# Mutating a minibinder against a Baseplate J family protein

This site on a Baseplate J family protein from Paenibacillaceae poses a mixed chemical problem. It presents a strand edge with backbone groups to hydrogen-bond, a nonpolar helical surface to cover, and a cluster of charged side chains to accommodate. All structures and binding effects here are computed estimates, which only experiments could confirm.

Target sequence: MERRGTVKCTIISSSFESPSAELVKDVQTIIDPEVNQGKGMGFAPIGHTVTIKGAVSVSIHVTTTLTLEAGISVSQVKADVENVIADYLRTLRMSWKEEDRTVVRVSQLEARILNVKGIADIADTKLNGKGANVELDTEELPVMGTVTLNG

Starting binder, 93 residues: GIDEYELTIDDDKIIANITVYVDKDETKDPEAAKKKLEEIREDVDEVVDELKKEGKPFLVNVKVVYADGKVLNYAILYFGGEPIFMKVEFENQ

Predicted structure:
């Protein structure tokens, strides 16, 4: 089957984040310059129009309830929990181009948070106010929003 | 491995087209499918590393064809500095 007409490319930065408008413009120019689009002036084959757009960030707000080990407070684990959440979301962004839709999974977050020293148990985890996974659109990237730890 | 590899070189750029066919056994469960994608990524990274030596901007187009008819298309653009990762969607006419 002949591939013809229009190709959409959604890009992310090399740091796996939403790109700047300047980066999107630079990539558009290299791939299929807006002047003479479809004429084979860049990397796009003749007869194809390539439109470059940047992926957009969606904040993932996490609320959860921790059971802490004796003598441990929420303030003592908060930075480590935030790092774990940020690392999980970065992993999802790293595989984003290879997925139809990104899914932020409650079970994956809980498992990773439970590995933080000082945490004995976790319950009532919510993502963006719901106790359910967050399914993102094709062009969307998950980024860490607010983190609320009840303990 | 890469099953098909086509290279187009001209004065100011390189285009590499890579096709990988994923058989039924390689997608029989989610972990097997994930492992196969990691293997493809490693093979593609080797191509990217070799192309960096050419000193020209390049585009690597990757097409992964699954036994069930699913096709994954992505690309990697390099024009100095760091690679740019692209999710590629073809639209009907």
């Amino acid at each position: 089957m002949e591939r013809r007409g229009t190709v959409k490319c959604t890009i992310i930065s090399s740091s796996f984040e939403s790109p700047s408008a300047e980066l999107v413009k630079d990539v558009q120019t290299i791939i299929d310059p807006e002047v003479n689009q479809g004429k084979g002036m860049g990397f796009a084959p003749i007869g194809h129009t390539v439109t470059i757009k940047g992926a957009v960030s969606v904040s993932i707000h996490v609320t959860t309830t921790l059971t802490l080990e004796a003598g441990i407070s929420v303030s003592q684990v908060k930075a480590d929990v935030e790092n774990v959440i940020a690392d999980y979301l970065r992993t999802l962004r790293m595989s984003w181009k290879e997925e139809d839709r990104t899914v932020v999974r409650v079970s994956q977050l809980e498992a990773r948070i439970l590995n933080v020293k000082g945490i004995a148990d976790i319950a009532d985890t919510k993502l963006n106010g719901k106790g359910a996974n967050v399914e993102l659109d094709t062009e969307e990237l998950p980024v860490m929003g607010t983190v609320t730890l009840n303990g | 491995g890469i099953d098909e590899y086509e290279l187009t070189i001209d004065d100011d750029k390189i285009i590499a087209n890579i096709t990988v066919y994923v058989d039924k056994d390689e997608t029989k469960d989610p972990e097997a499918a994930k492992k196969k994608l990691e293997e493809i990524r490693e093979d593609v990274d080797e191509v990217v590393d070799e192309l960096k030596k050419e000193g020209k901007p390049f585009l690597v187009n990757v097409k992964v064809v699954y036994a069930d008819g699913k096709v994954l298309n992505y690309a990697i653009l390099y024009f100095g500095g760091e690679p740019i990762f692209m999710k590629v969607e073809f639209e009907n006419q």

The binder's fifth strand pairs with the target's strand from T6 to I12. Each candidate is made from, and compared with, the best design so far, called the parent sequence.

## F58→W + F79→Y

Binder F58 grazes target F43, and binder F79 rests on target I30. What follows when one ring grows and the other gains a hydroxyl?

Result: Predicted affinity decreases sharply, and no reliable pose emerges. Added bulk or polarity may disturb nonpolar packing, but the two mutations cannot be separated.

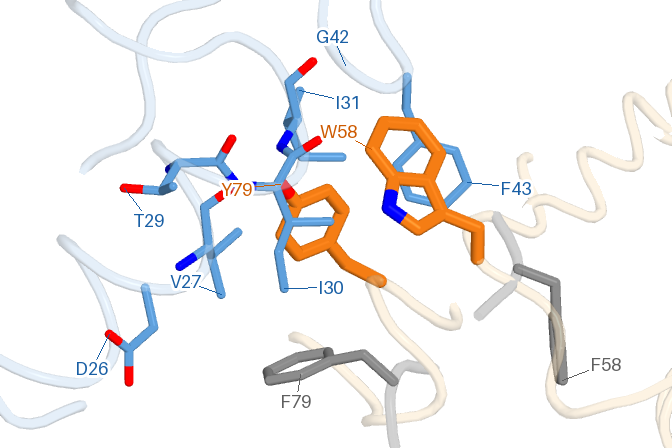
F58→W + F79→Y laid onto the parent's pose near target I30 and F43, with old side chains gray, new ones orange and target residues blue. In every panel, a dashed line is a polar contact in that particular model; some don't hold up in repeat predictions, and the text doesn't count them.

## M86→W

Binder M86, on the pairing strand, nestles against target C9, I11 and I31. How does tryptophan fare here?

Result: The candidate is far less likely to bind, by the model, which cannot place it with confidence. A rigid double ring probably fits poorly where flexible methionine sits.

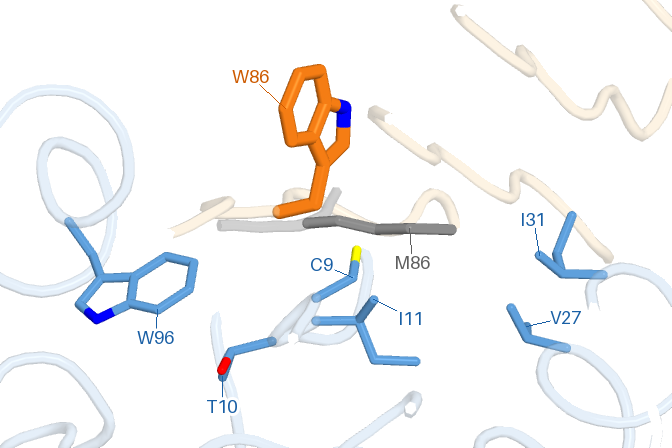
M86→W with target C9, I11 and I31.

## M86→H + K87→A

Beside M86, binder K87 pairs with target T10, packs against W96, K97 and T138, and hydrogen-bonds to the backbones of W96, E99 and T138. What do histidine and alanine do in their places?

Result: The predicted effect is strongly negative, with no dependable pose. Histidine brings polarity to a greasy patch and alanine lacks lysine's reach, so either could be responsible.

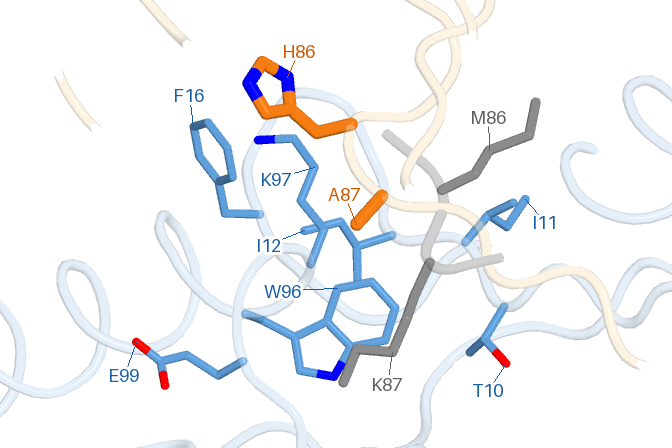
M86→H + K87→A laid onto the parent's pose near target T10, I11, W96 and E99.

## I14→E + L72→F

Binder I14 only brushes target F43, while binder L72 leans on target E98. What comes of an acid at the first position and a ring at the second?

Result: Predicted affinity decreases greatly. The binder shifts, and neither new residue holds a steady target contact. Binder K13 loses target G42 and F43, and binder L59 slides from target I31 to I30. Either mutation may disrupt the binder's own packing.

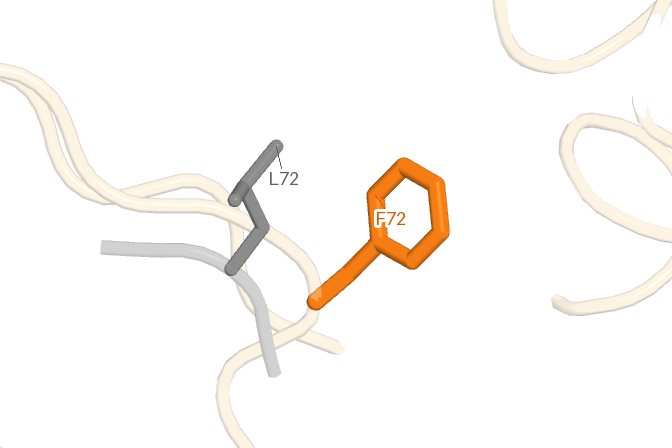
L72→F, with the old binder laid onto the new pose and no target residue near enough to draw.

## F85→I

Binder F85 pairs with target I12 and packs against I12, F16 and K97. How does a branched aliphatic side chain compare?

Result: The candidate is less likely to bind, by the model. Backbone pairing and the K97 contact survive, but packing on I12 and F16 disappears, and binder Y74 loses target E98. Isoleucine seems too short to span this surface.

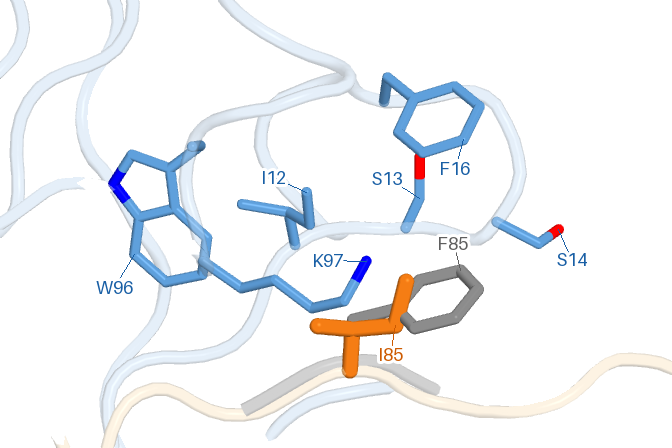
F85→I with target I12, F16 and K97.

## I84→M + E89→D

Binder I84 sits against target I11, L23 and V27, and binder E89 pairs with the backbone of target K8. What happens with an unbranched chain and a shorter acid?

Result: The predicted effect is heavily negative, and the pose is uncertain. Both replacements generally favor strands less, which may weaken the pairing, though neither is tested alone.

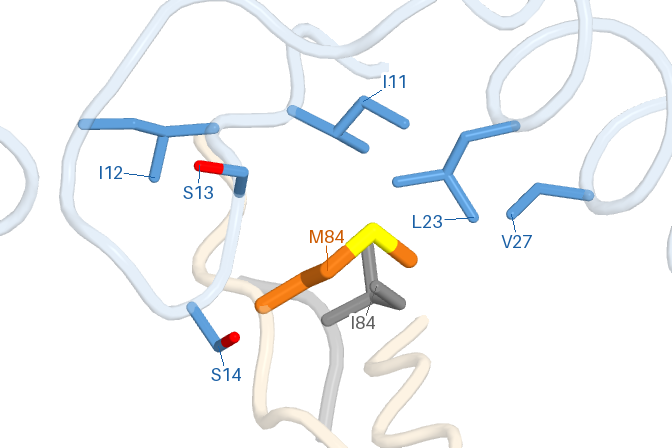
I84→M with target I11, L23 and V27.

## Y74→F + F85→Y

Binder Y74 lies against target K97 and E98, and binder F85 against I12, F16 and K97. What if the first loses a hydroxyl and the second gains one?

Result: Predicted affinity is about unchanged, and the parent sequence stays. Both rings keep their partners, and Y85 also reaches target S14. Binder K13 loses its hydrogen bond to target G42, and binder L77 loses target I30. Opposing effects could be cancelling.

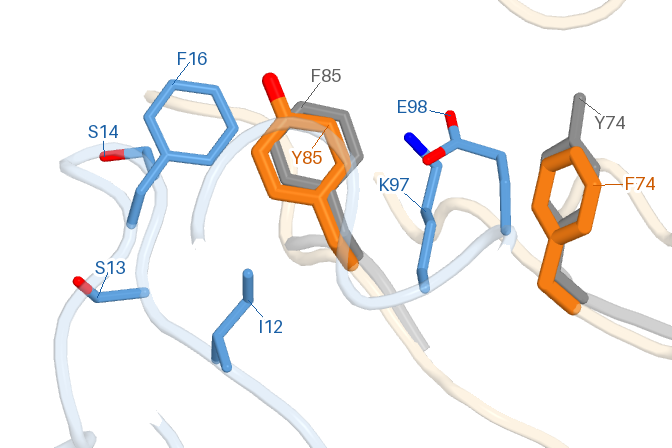
Y74→F + F85→Y with target I12, S14, F16, K97 and E98.

## L77→W

Binder L77 meets target V27, I30, I31 and F43. How does a larger hydrophobe suit this patch?

Result: Predicted affinity decreases. Tryptophan keeps the three helical partners but loses F43, as do binder K13 and I15, and the K13 bond to target G42 goes too. The bulk probably holds that target loop away from the binder.

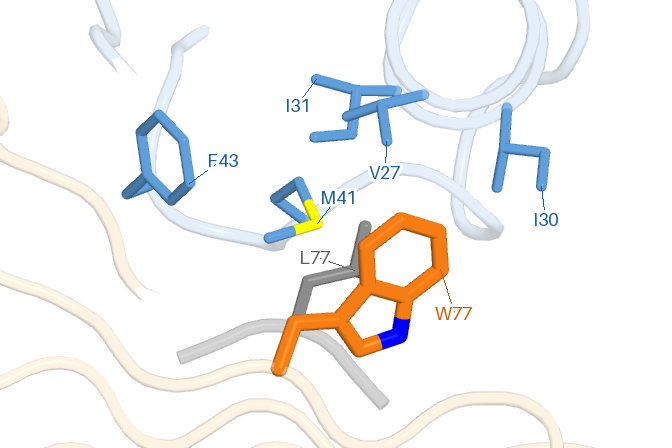
L77→W with target V27, I30, I31 and F43.

## F58→H

Binder F58 has only a glancing contact with target F43. What does a smaller, polar ring do?

Result: By the model, the candidate is much less likely to bind, and it finds no convincing pose. So faint a contact cannot explain this, and phenylalanine may instead support the binder's fold.

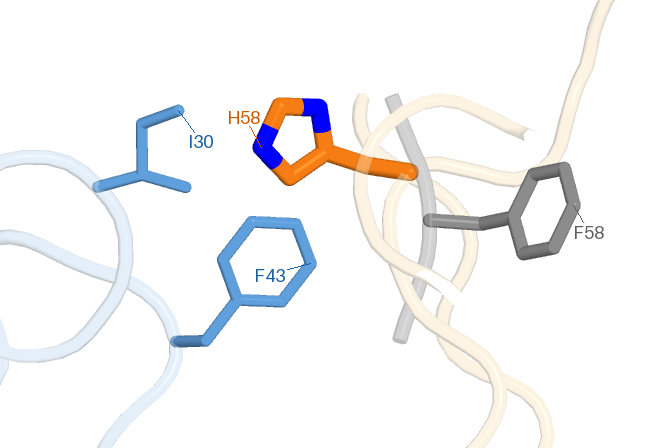
F58→H laid onto the parent's pose near target I30 and F43.

## K87→T

Binder K87 reaches the backbones of target W96, E99 and T138. How does threonine, a good strand former, compare?

Result: The predicted effect is strongly negative, leaving no trustworthy pose. Threonine, like alanine earlier, is short and uncharged, so it presumably cannot replace lysine's bonds to backbone oxygens.

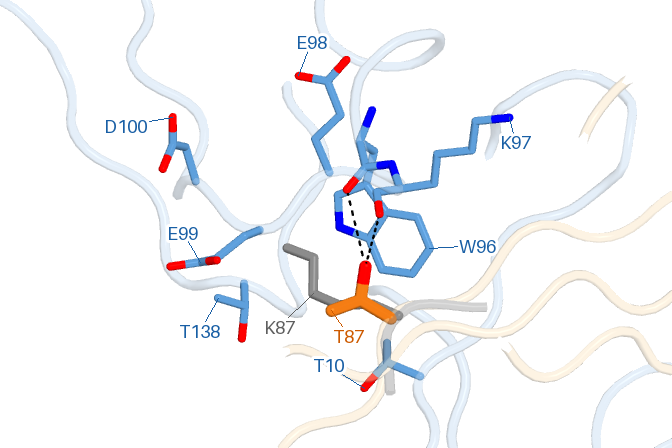
K87→T with target T10, W96, E99 and T138.

## Y74→F + M86→Y

Binder Y74 contacts target K97 and E98, and binder M86 contacts C9, I11 and I31. What follows from phenylalanine at 74 and tyrosine at 86?

Result: Predicted affinity decreases steeply, with no settled pose. Position 86 is the likelier cause, since every ring tried there accompanies a large loss, but this pair does not isolate it.

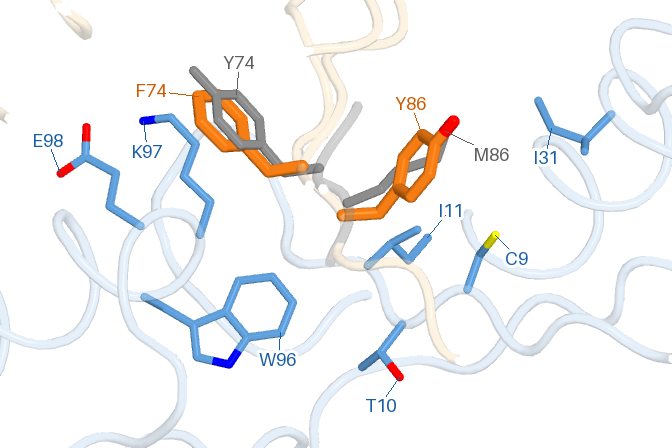
Y74→F + M86→Y with target C9, I11, I31, K97 and E98.

## F58→P

Binder F58, in the third strand, scarcely meets target F43. What does proline do here?

Result: The candidate is far less likely to bind, by the model, and its placement is unreliable. Proline removes both the ring and a backbone NH. Together with the histidine result, this suggests a structural role for F58.

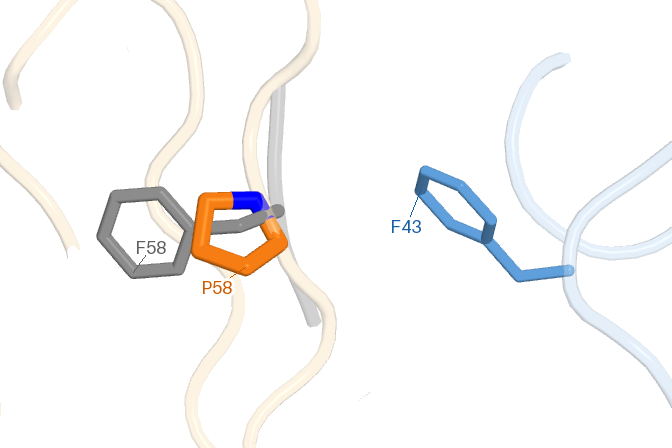
F58→P with target F43.

## F79→L

Binder F79 rests on target I30. How does a smaller hydrophobe compare?

Result: Predicted affinity increases, and this candidate becomes the parent sequence. Leucine still touches I30, while binder K13, L59 and L77 lose contacts with target G42, I31 and I30, respectively. The contacts do not explain the gain, though leucine may fit the helix more comfortably.

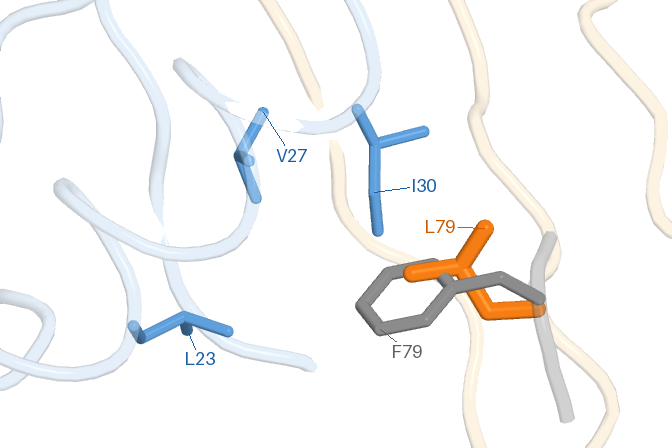
F79→L with target L23, V27 and I30.

## Y74→F

Binder Y74 packs against target K97 and E98. What does removing only its hydroxyl do, with L79 in place?

Result: The predicted effect is negative, although phenylalanine keeps both partners. The hydroxyl may suit these charged surroundings. If so, Y85 may have offset its loss earlier, though that candidate had a different parent.

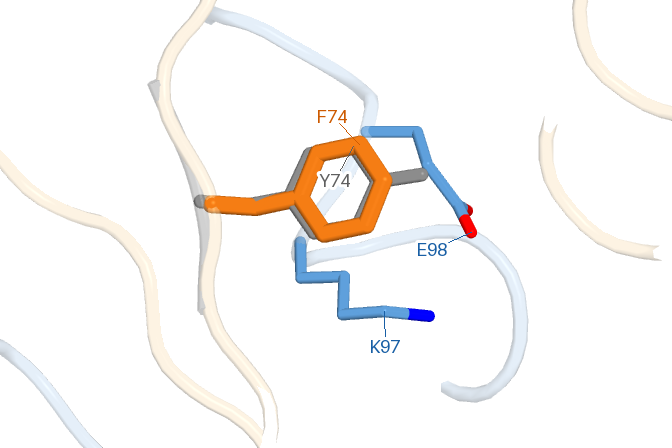
Y74→F with target K97 and E98.

## L37→R + P83→L

Binder L37, in the second helix, barely reaches target E98, and binder P83 skims target S13 and S14. What comes of adding a positive charge and replacing the proline?

Result: The candidate is more likely to bind, by the model, and both mutations enter the parent sequence. R37 forms a salt bridge with target E99. L83, which has the NH that proline lacks, makes a backbone hydrogen bond with target S14. Binder E82 also bonds to S14, and binder L59 regains target I31. Either mutation, or both, could supply the gain.

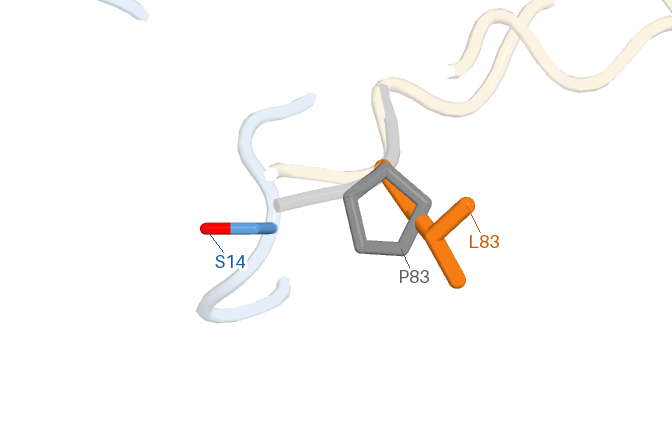
P83→L with target S14.

## I15→W

Binder I15 packs against target F43. What changes with tryptophan?

Result: The predicted effect is roughly neutral, so I15 stays. Tryptophan keeps the packing and hydrogen-bonds to the F43 backbone, while binder P57 picks up target I30. These additions may only repay the cost of accommodating the ring.

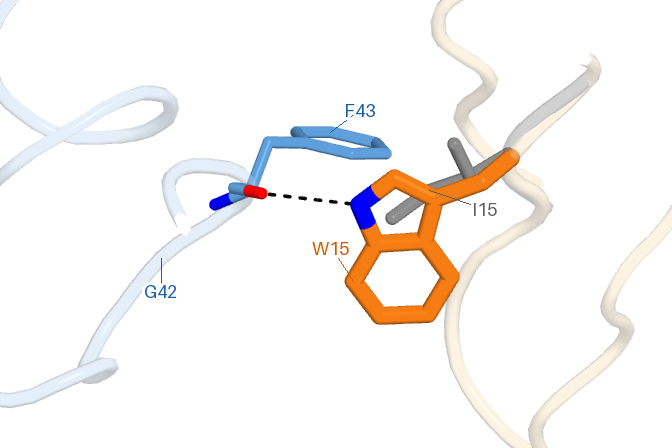
I15→W with target G42 and F43.

## R37→Y + R41→H

Binder R37 and R41 form salt bridges with target E99 and E98, respectively. How do polar rings compare?

Result: Predicted affinity decreases. Both new residues hydrogen-bond to E98, and Y37 packs against it, but both salt bridges vanish. This acidic pair appears to prefer positive charge, though each mutation's share is unknown.

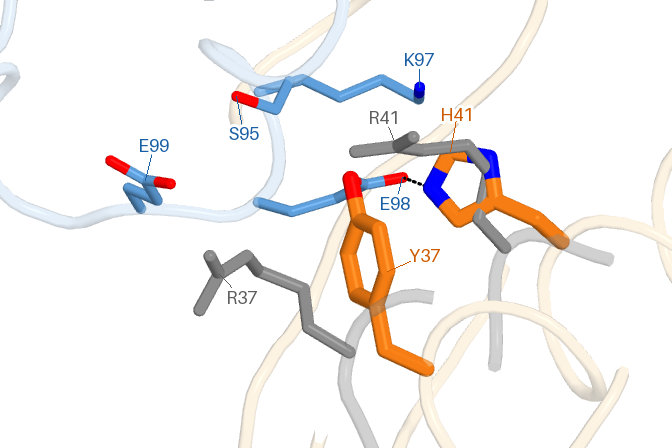
R37→Y + R41→H with target E98 and E99.

## What this target wants

The best design carries L37→R + F79→L + P83→L. Its predicted affinity is far higher than the starting binder's, and its interface is modelled with confidence.

Final sequence: GIDEYELTIDDDKIIANITVYVDKDETKDPEAAKKKREEIREDVDEVVDELKKEGKPFLVNVKVVYADGKVLNYAILYLGGELIFMKVEFENQ

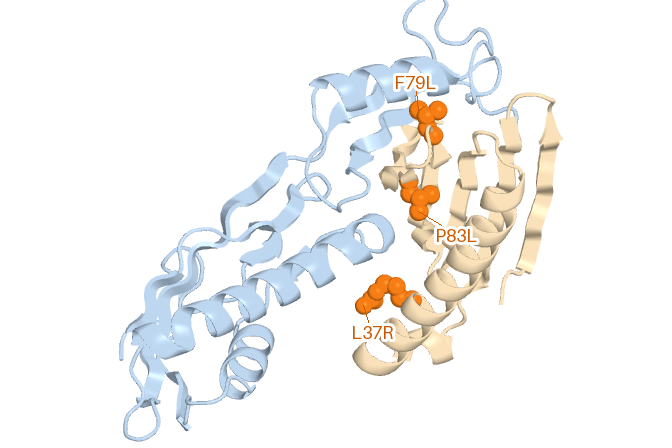
The final complex, with the target pale blue, the binder pale orange and the mutated side chains as orange spheres.

The predictions favor a binder strand that pairs with target T6 to S14 through positions 83, 85, 87, 89 and 91. Along it, they favor a non-proline residue at 83, an aromatic ring at 85, flexible methionine at 86 and a long lysine at 87.

Against target L23, V27, I30, I31 and F43, they favor aliphatic side chains: binder L59, L77, L79 and I84. Near target K97, E98 and E99, they favor binder Y74 and arginines at 37 and 41. The preferences at 37, 41, 83 and 84 rest on paired mutations, and L59 is never varied.

The predictions argue against bulky rings at binder positions 77 and 86, shortening K87, giving up the salt bridges, and replacing F58, which appears to matter despite hardly touching the target.